The target is adenosylcobinamide kinase/adenosylcobinamide-phosphate guanylyltransferase from Lysinibacillus.

Target sequence: MHVFIGGAYNGKTAYVERLLKDDHYTIIDGELPDVAPDCDALIIKNLEQWLVKRNLEEDEAIIHHILTTLKSLEKNCVVYMIVTDMGRGVVPMEKQARLLRDTCGRLYQALFAEAQQVNRIWYGIAERIK

Starting minibinder sequence: MDPQTARFAAVFYSKSEAQKERERRNAPEARASLYYILKDLAGQSPEEVDRRIARFDYFVRVVAFGLPN

Computed backbone of the complex, before any changes:
Amino acid sequence: MHVFIGGAYNGKTAYVERLLKDDHYTIIDGELPDVAPDCDALIIKNLEQWLVKRNLEEDEAIIHHILTTLKSLEKNCVVYMIVTDMGRGVVPMEKQARLLRDTCGRLYQALFAEAQQVNRIWYGIAERIK
Amino acid sequence: MDPQTARFAAVFYSKSEAQKERERRNAPEARASLYYILKDLAGQSPEEVDRRIARFDYFVRVVAFGLPN
Repeated sequence: MHVFIGGAYNGKTAYVERLLKDDHYTIIDGELPDVAPDCDALIIKNLEQWLVKRNLEEDEAIIHHILTTLKSLEKNCVVYMIVTDMGRGVVPMEKQARLLRDTCGRLYQALFAEAQQVNRIWYGIAERIK
Repeated sequence: MDPQTARFAAVFYSKSEAQKERERRNAPEARASLYYILKDLAGQSPEEVDRRIARFDYFVRVVAFGLPN
């Protein structure tokens, strides 16, 4: 699995699409797929939109489910995770937004541990982290 | 200049003046983001975090702002 992290509008998706321009790839936006589509590469982005619909007080089970699903998807295609950096700025006042920020932080740590490569994207510029 | 900074400089210099100015304005937030990613998400050693942050600071100061090192 390859992870791409950066702020919103830093060109993460465009960067990954350029890497895969000659490949058959599918983009899944805001969802966690249960089965791999028919493609060589699978781009999963905006997973926080799926995550916000979960009971975030049980985030350990949710994170385990995500990792298990991603490992299953990798049996059939190369997985590219595009994630937004959420660990900066003012701590949200609303409980649900705090839970989402904290859950994303723990999820991203687990993704970084499982990933073969982690790249930070800043205005179309990639820096290898792992 | 190390090879990674040189690559970043080449990409930065190819951008429009409006894009360069946007990146200059966002540099403090990009620095905080990098620190969080290295330290909290990747669990890098303090020495590795400091080294990569120093490299980013050099890029911002010397390349983005054209200031003496």

Every structure here is a prediction, and every binding outcome is computed from those structures rather than measured.

Variant 1 changes Leu38 to Trp in the binder's second helix, where the leucine rests against target Ile129. Predicted affinity falls sharply. The binder no longer has a reliable placement on the target, so there are no new contacts to read. The indole is probably too large for the space beside Ile129.

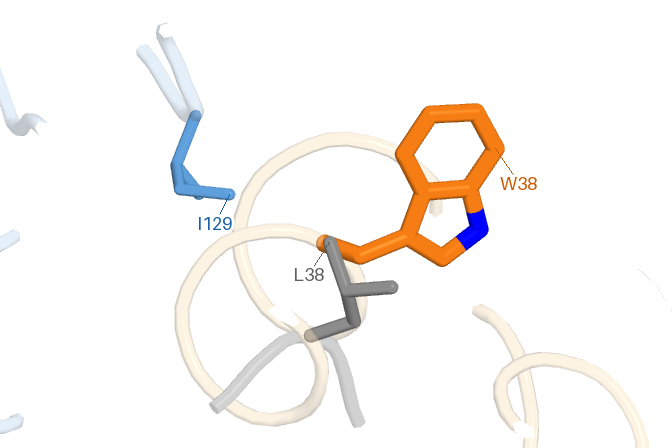
Binder Leu38 to Trp beside target Ile129, overlaid on the earlier pose, with the old side chain in gray, the new one in orange and the target in blue. Only one of the repeated predictions is pictured each time, with dashes for its possible hydrogen bonds; only those that persist from model to model count as bonds in the text.

Variant 2 returns to the starting sequence, still the working design, and makes two edits in the second helix: Leu34 to Trp and Leu41 to Gln. Leu34 lies against target Arg120, and Leu41 against target Tyr108 and Phe112. The pair is predicted to weaken binding greatly, and the complex cannot be modelled with confidence. Crowding at position 34 or a polar amide against the aromatic rings could each be responsible.

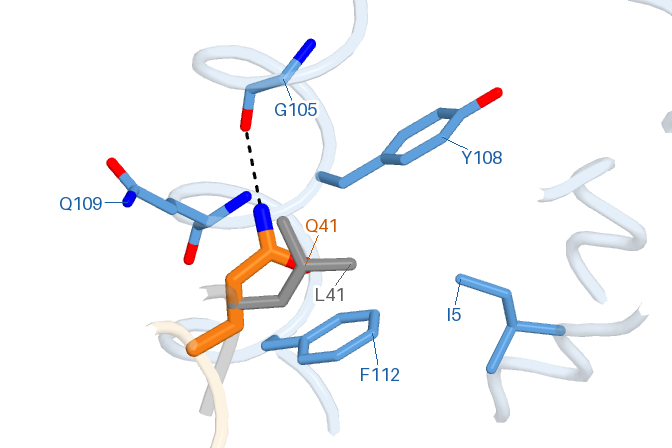
Binder Leu41 to Gln among target Ile5, Gly105, Tyr108, Gln109 and Phe112.

Variant 3 changes Arg52 to Val in the binder's third helix. The arginine forms a salt bridge with target Glu127 and a hydrogen bond to the backbone of target Arg128. Predicted binding is much reduced, with no dependable bound arrangement. A short, uncharged valine can supply neither interaction, which likely explains the loss.

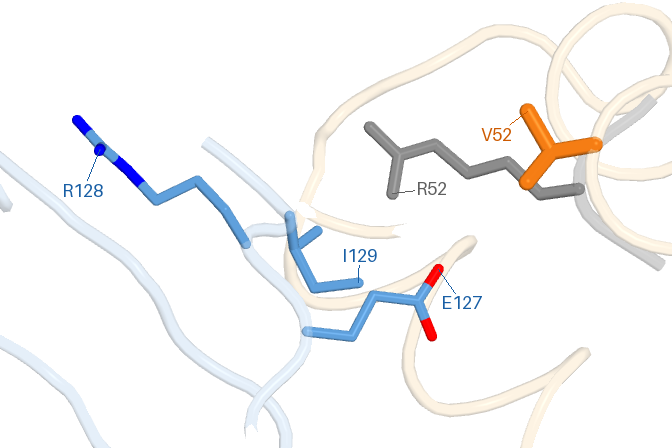
Binder Arg52 to Val, overlaid on the earlier pose, with target Glu127, Arg128 and Ile129.

Variant 4 combines Ala10 to Arg in the first helix with Ala30 to Glu in the second. Ala10 has no consistent partner, while Ala30 touches target Trp122 and hydrogen-bonds through its backbone to target Arg120. Together the edits are predicted to impair binding.

Arg10 finds no consistent partner either. Glu30 keeps the alanine's contacts, adds salt bridges to target Arg88 and Arg120, and both touches and hydrogen-bonds to target Tyr123. Elsewhere, binder Gln44 gains a hydrogen bond to the backbone of target Ile129, and binder Asn26 stops packing against Tyr123. These mostly added contacts do not explain the decline, and neither edit can be singled out.

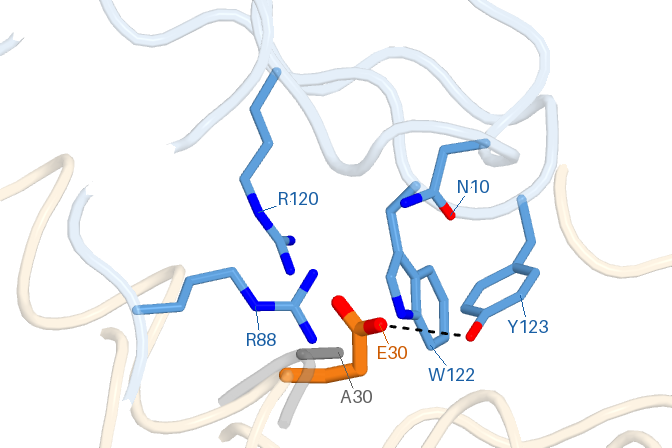
Binder Ala30 to Glu with target Asn10, Arg88, Arg120, Trp122 and Tyr123.

Variant 5 changes Val11 to Pro in the first helix, where the valine meets target Ile125. Predicted affinity falls. Pro11 makes no lasting contact, and binder Ile37 loses target Ile129, although binder Phe59 now reaches Ile125 and binder Gln44 bonds to the Ile129 backbone. Proline lacks the amide hydrogen that a helix uses, so it may distort the helix as well as give up a nonpolar contact.

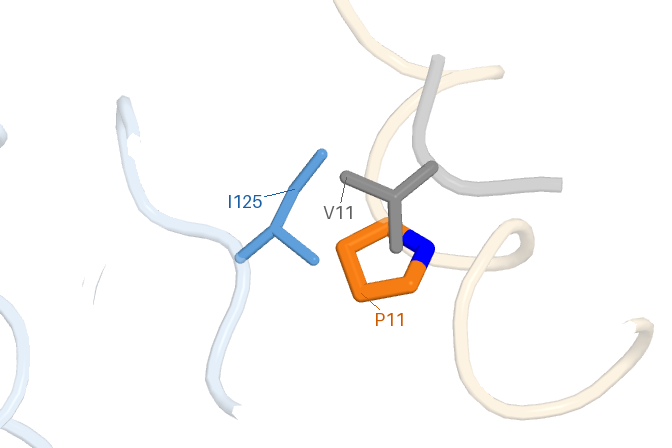
Binder Val11 to Pro beside target Ile125.

Variant 6 pairs Leu41 to Trp with Phe56 to Trp. Leu41 sits on target Tyr108 and Phe112, and Phe56, in the third helix, sits on target Trp122. The result is a steep drop in predicted affinity, and the binder's position becomes uncertain. Both edits stay hydrophobic, which suggests that one or both sites cannot accommodate the extra bulk.

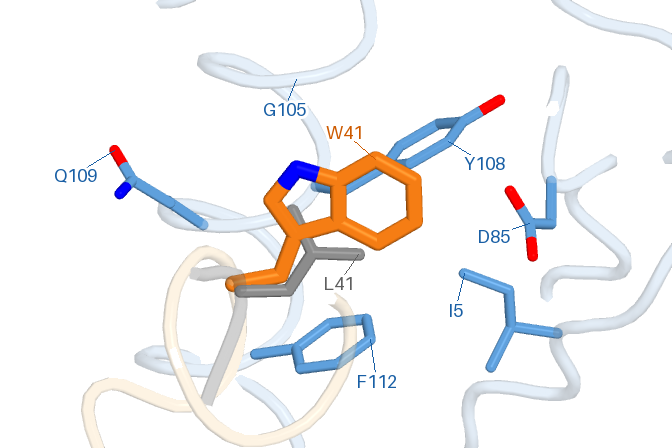
Binder Leu41 to Trp among target Ile5, Asp85, Gly105, Tyr108, Gln109 and Phe112.

Variant 7 changes Arg52 to Tyr, replacing the side chain that bonds to target Glu127 and the backbone of target Arg128. This is predicted to impair binding severely, and no trustworthy complex emerges. Tyrosine is longer than valine and can donate a hydrogen bond, yet neither substitutes for arginine. The positively charged guanidinium group appears to be what this site needs.

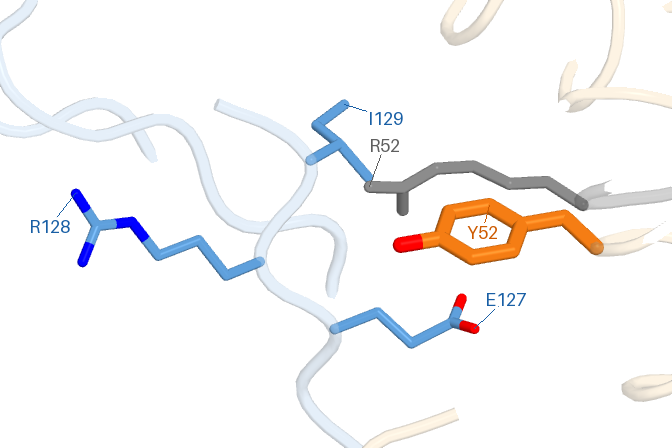
Binder Arg52 to Tyr with target Glu127, Arg128 and Ile129.

Variant 8 edits neighbours in the second helix, Ile37 to Met and Leu38 to Phe. Ile37 nestles among target Ile5, Phe112, Arg120 and Ile129, and Leu38 also touches Ile129. Predicted binding is greatly reduced, leaving the new contacts unresolved. Flexible methionine may fit less well than branched isoleucine, or a ring at position 38 may crowd the site, as suspected for tryptophan.

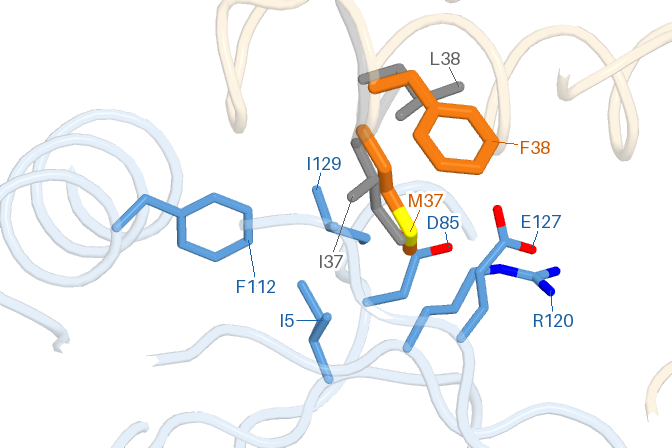
Binder Ile37 to Met and Leu38 to Phe with target Ile5, Phe112, Arg120 and Ile129.

Variant 9 changes Leu34 to Glu, at the position that lies against target Arg120. The edit is predicted to weaken binding substantially, and the binder finds no convincing placement. A nearby arginine does not guarantee a useful salt bridge. Leucine probably covers a sheltered, largely nonpolar surface, where a carboxylate would pay heavily for shedding its water.

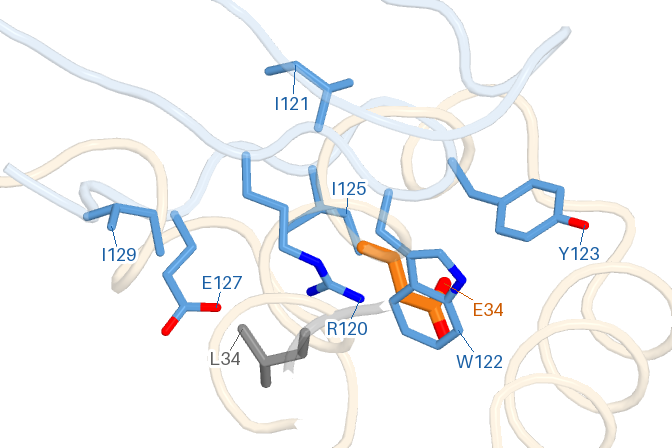
Binder Leu34 to Glu, overlaid on the earlier pose, with target residues including Arg120, Trp122, Glu127 and Ile129.

Variant 10 changes Phe59 to Ser in the third helix, where the ring contacts target Trp122. Predicted affinity falls a long way, and the bound geometry is unreliable. Small, polar serine presumably leaves the tryptophan less covered and may also loosen the packing of the binder's own helices.

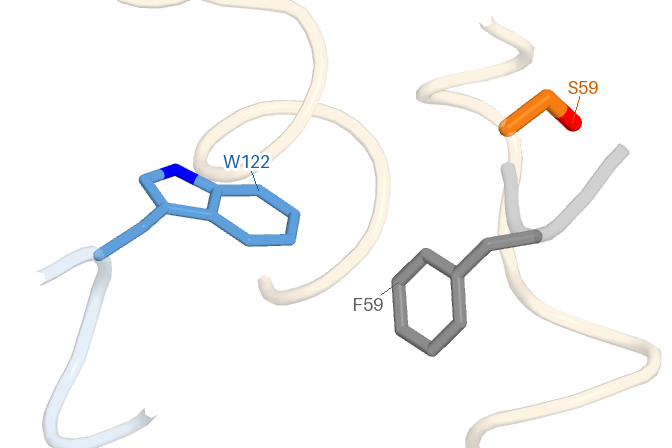
Binder Phe59 to Ser, overlaid on the earlier pose, beside target Trp122.

Variant 11 combines Glu23 to Val and Ala32 to Glu, both in the second helix. Glu23 lies against target Trp122 and Tyr123, while Ala32 only grazes target Arg88. The combination is predicted to impair binding heavily. With no credible complex to inspect, this variant alone cannot show which edit is responsible, and the working design remains the starting sequence.

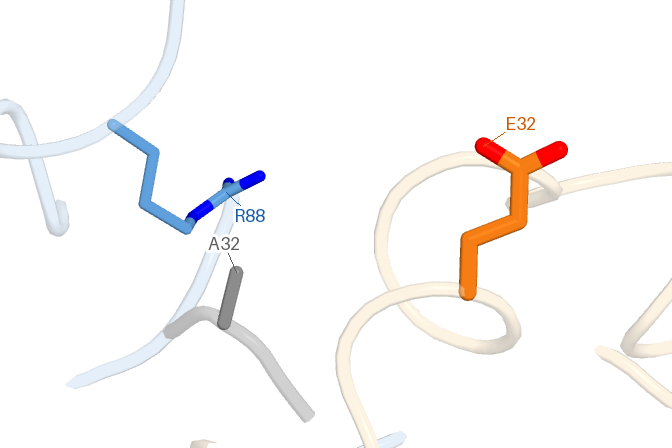
Binder Ala32 to Glu, overlaid on the earlier pose, beside target Arg88.

Variant 12 makes Glu23 to Val alone, replacing the glutamate next to target Trp122 and Tyr123. Predicted affinity rises, and this becomes the working design. Val23 touches the same rings, and binder Lys15 gains packing against Tyr123. A nonpolar side chain likely suits this aromatic surface better than a carboxylate. The comparison also points to Ala32 to Glu as the harmful edit in variant 11, at least alongside Val23, despite the opposite charge of target Arg88 nearby.

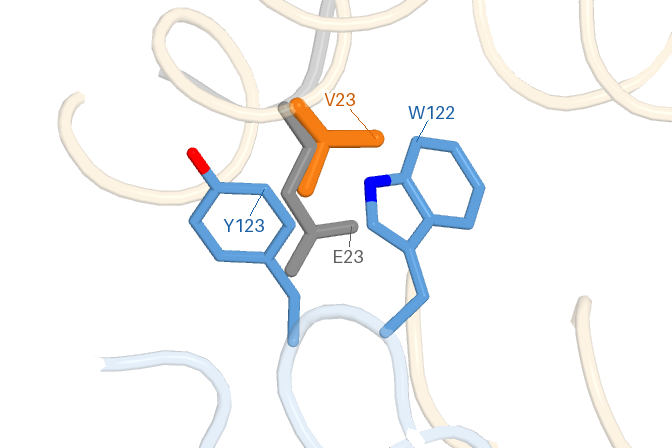
Binder Glu23 to Val with target Trp122 and Tyr123.

Variant 13 applies Arg22 to Glu and Val23 to Phe to the new working design. In the second helix, Arg22 leans on target Tyr123, and Val23 on both Tyr123 and target Trp122. Predicted binding is improved, and both edits are carried forward.

Glu22 and Phe23 keep the same partners. Binder Lys15 loses its packing against Tyr123, and Trp122 loses a hydrogen bond from binder Asn26 and contact with binder Ala30, so the contacts alone do not explain the gain. Phenylalanine may cover the aromatic pair more fully than valine, but its share cannot be separated from that of the charge reversal at position 22.

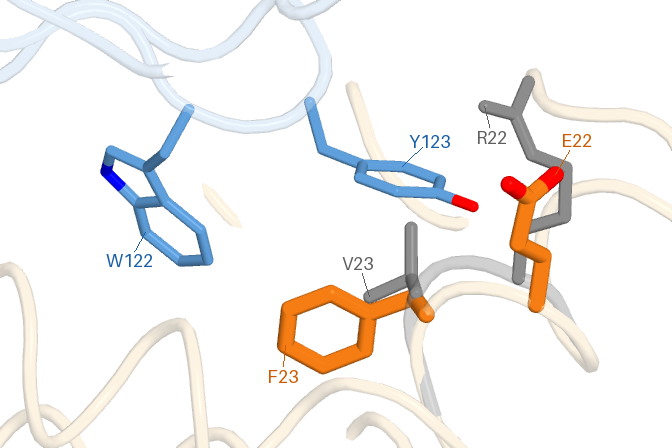
Binder Arg22 to Glu and Val23 to Phe with target Trp122 and Tyr123.

Variant 14 changes Lys15 to Phe in the loop after the first helix. In the working design, this lysine only brushes target Tyr123 and Gly124. The edit is predicted to weaken binding and is not kept. Phe15 packs against Tyr123 and binder Ala30 regains target Trp122, but binder Arg7 loses its hydrogen bond to the backbone of target Ala126, and binder Phe8 loses Trp122. Fitting a ring into the loop may shift the first helix at a cost greater than the gain.

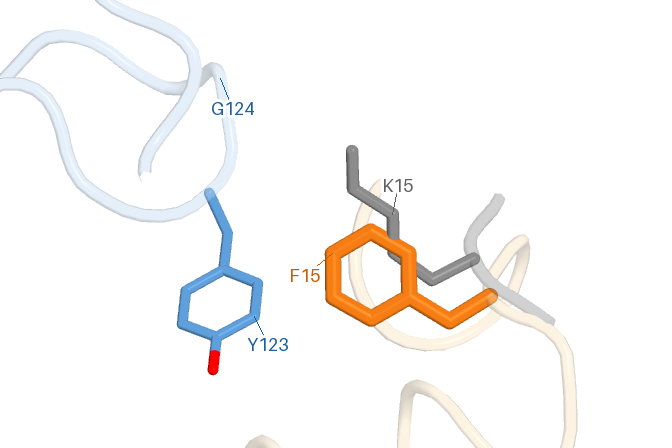
Binder Lys15 to Phe with target Tyr123 and Gly124.

Variant 15 changes Lys15 to Asn, starting from the same light contact with target Tyr123 and Gly124. This is predicted to strengthen binding, and the edit joins the working design. Asn15 hydrogen-bonds to the Tyr123 backbone, as the lysine does in the starting design. Binder Val11 also gains contact with Gly124, and binder Phe59 with target Ile125. A short amide probably reaches that backbone with less flexibility than lysine and less bulk than phenylalanine.

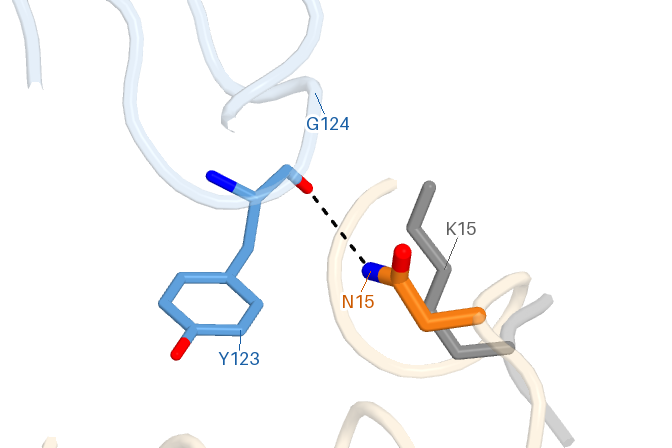
Binder Lys15 to Asn with target Tyr123 and Gly124.

Variant 16 changes Leu41 to Gly, removing the side chain that rests on target Tyr108 and Phe112. Predicted binding is reduced, so the leucine stays. Gly41 makes only glancing contact with target Gln109 and Phe112. Along the same binder helix, Tyr36 loses target Gly87, Ile37 loses target Arg120 and Ala42 loses Phe112, while farther away binder Gln19 gains target Tyr123. Glycine likely leaves the aromatic patch uncovered and makes the helix less stable.

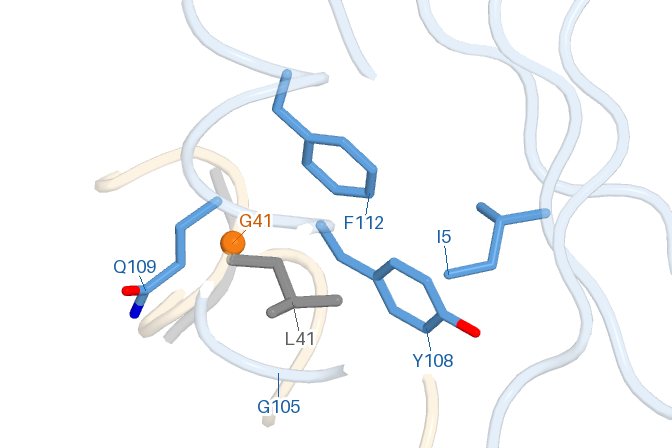
Binder Leu41 to Gly among target Ile5, Gly105, Tyr108, Gln109 and Phe112.

The best design overall is variant 15, whose predicted binding is greatly improved over the start. Its net edits are Lys15 to Asn, Arg22 to Glu and Glu23 to Phe, the last by way of valine.

Final sequence: MDPQTARFAAVFYSNSEAQKEEFRRNAPEARASLYYILKDLAGQSPEEVDRRIARFDYFVRVVAFGLPN

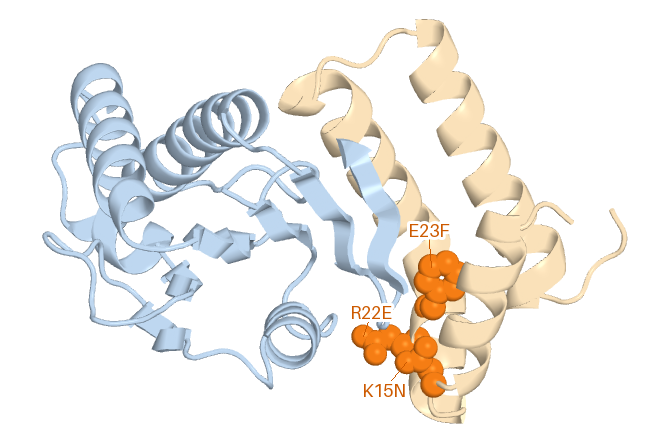
The whole final complex, with the target in pale blue, the binder in pale orange and the edited binder side chains Asn15, Glu22 and Phe23 as orange spheres.

Against this target, the predictions favor a binder that covers two largely nonpolar areas. One, formed by target Ile5, Tyr108, Phe112 and Ile129 together with Arg120, suits the medium-sized aliphatic side chains of binder Leu34, Ile37, Leu38 and Leu41. The other, around target Trp122, Tyr123 and Ile125, is covered by binder Phe8, Val11, Phe23, Phe56 and Phe59. Position 23 does better with a nonpolar side chain than with glutamate, and best as phenylalanine accompanied by Glu22.

Around these areas, the predictions favor binder Arg52, which pairs with target Glu127 and bonds to the backbone of target Arg128, and a compact hydrogen-bonding residue such as binder Asn15 for the backbone of target Tyr123. The final model also links binder Arg55 to target Glu127, binder Ser33 to target Asp85, and the backbones of binder Ala30 and Asp40 to target Arg120 and Gln109 respectively, though no variant isolates their value.

The predictions argue against tryptophan at binder position 38, proline at 11, phenylalanine at 15, stripping away the nonpolar side chain at 41 or 59, and giving up the charge at 52. Tryptophan at 34, 41 or 56 is also suspect, as are Met37 and Phe38, but that evidence comes only from paired edits. Glutamate at 32 or 34 is disfavored even with a target arginine close by, so preserving a snug nonpolar fit looks safer here than matching charges by proximity.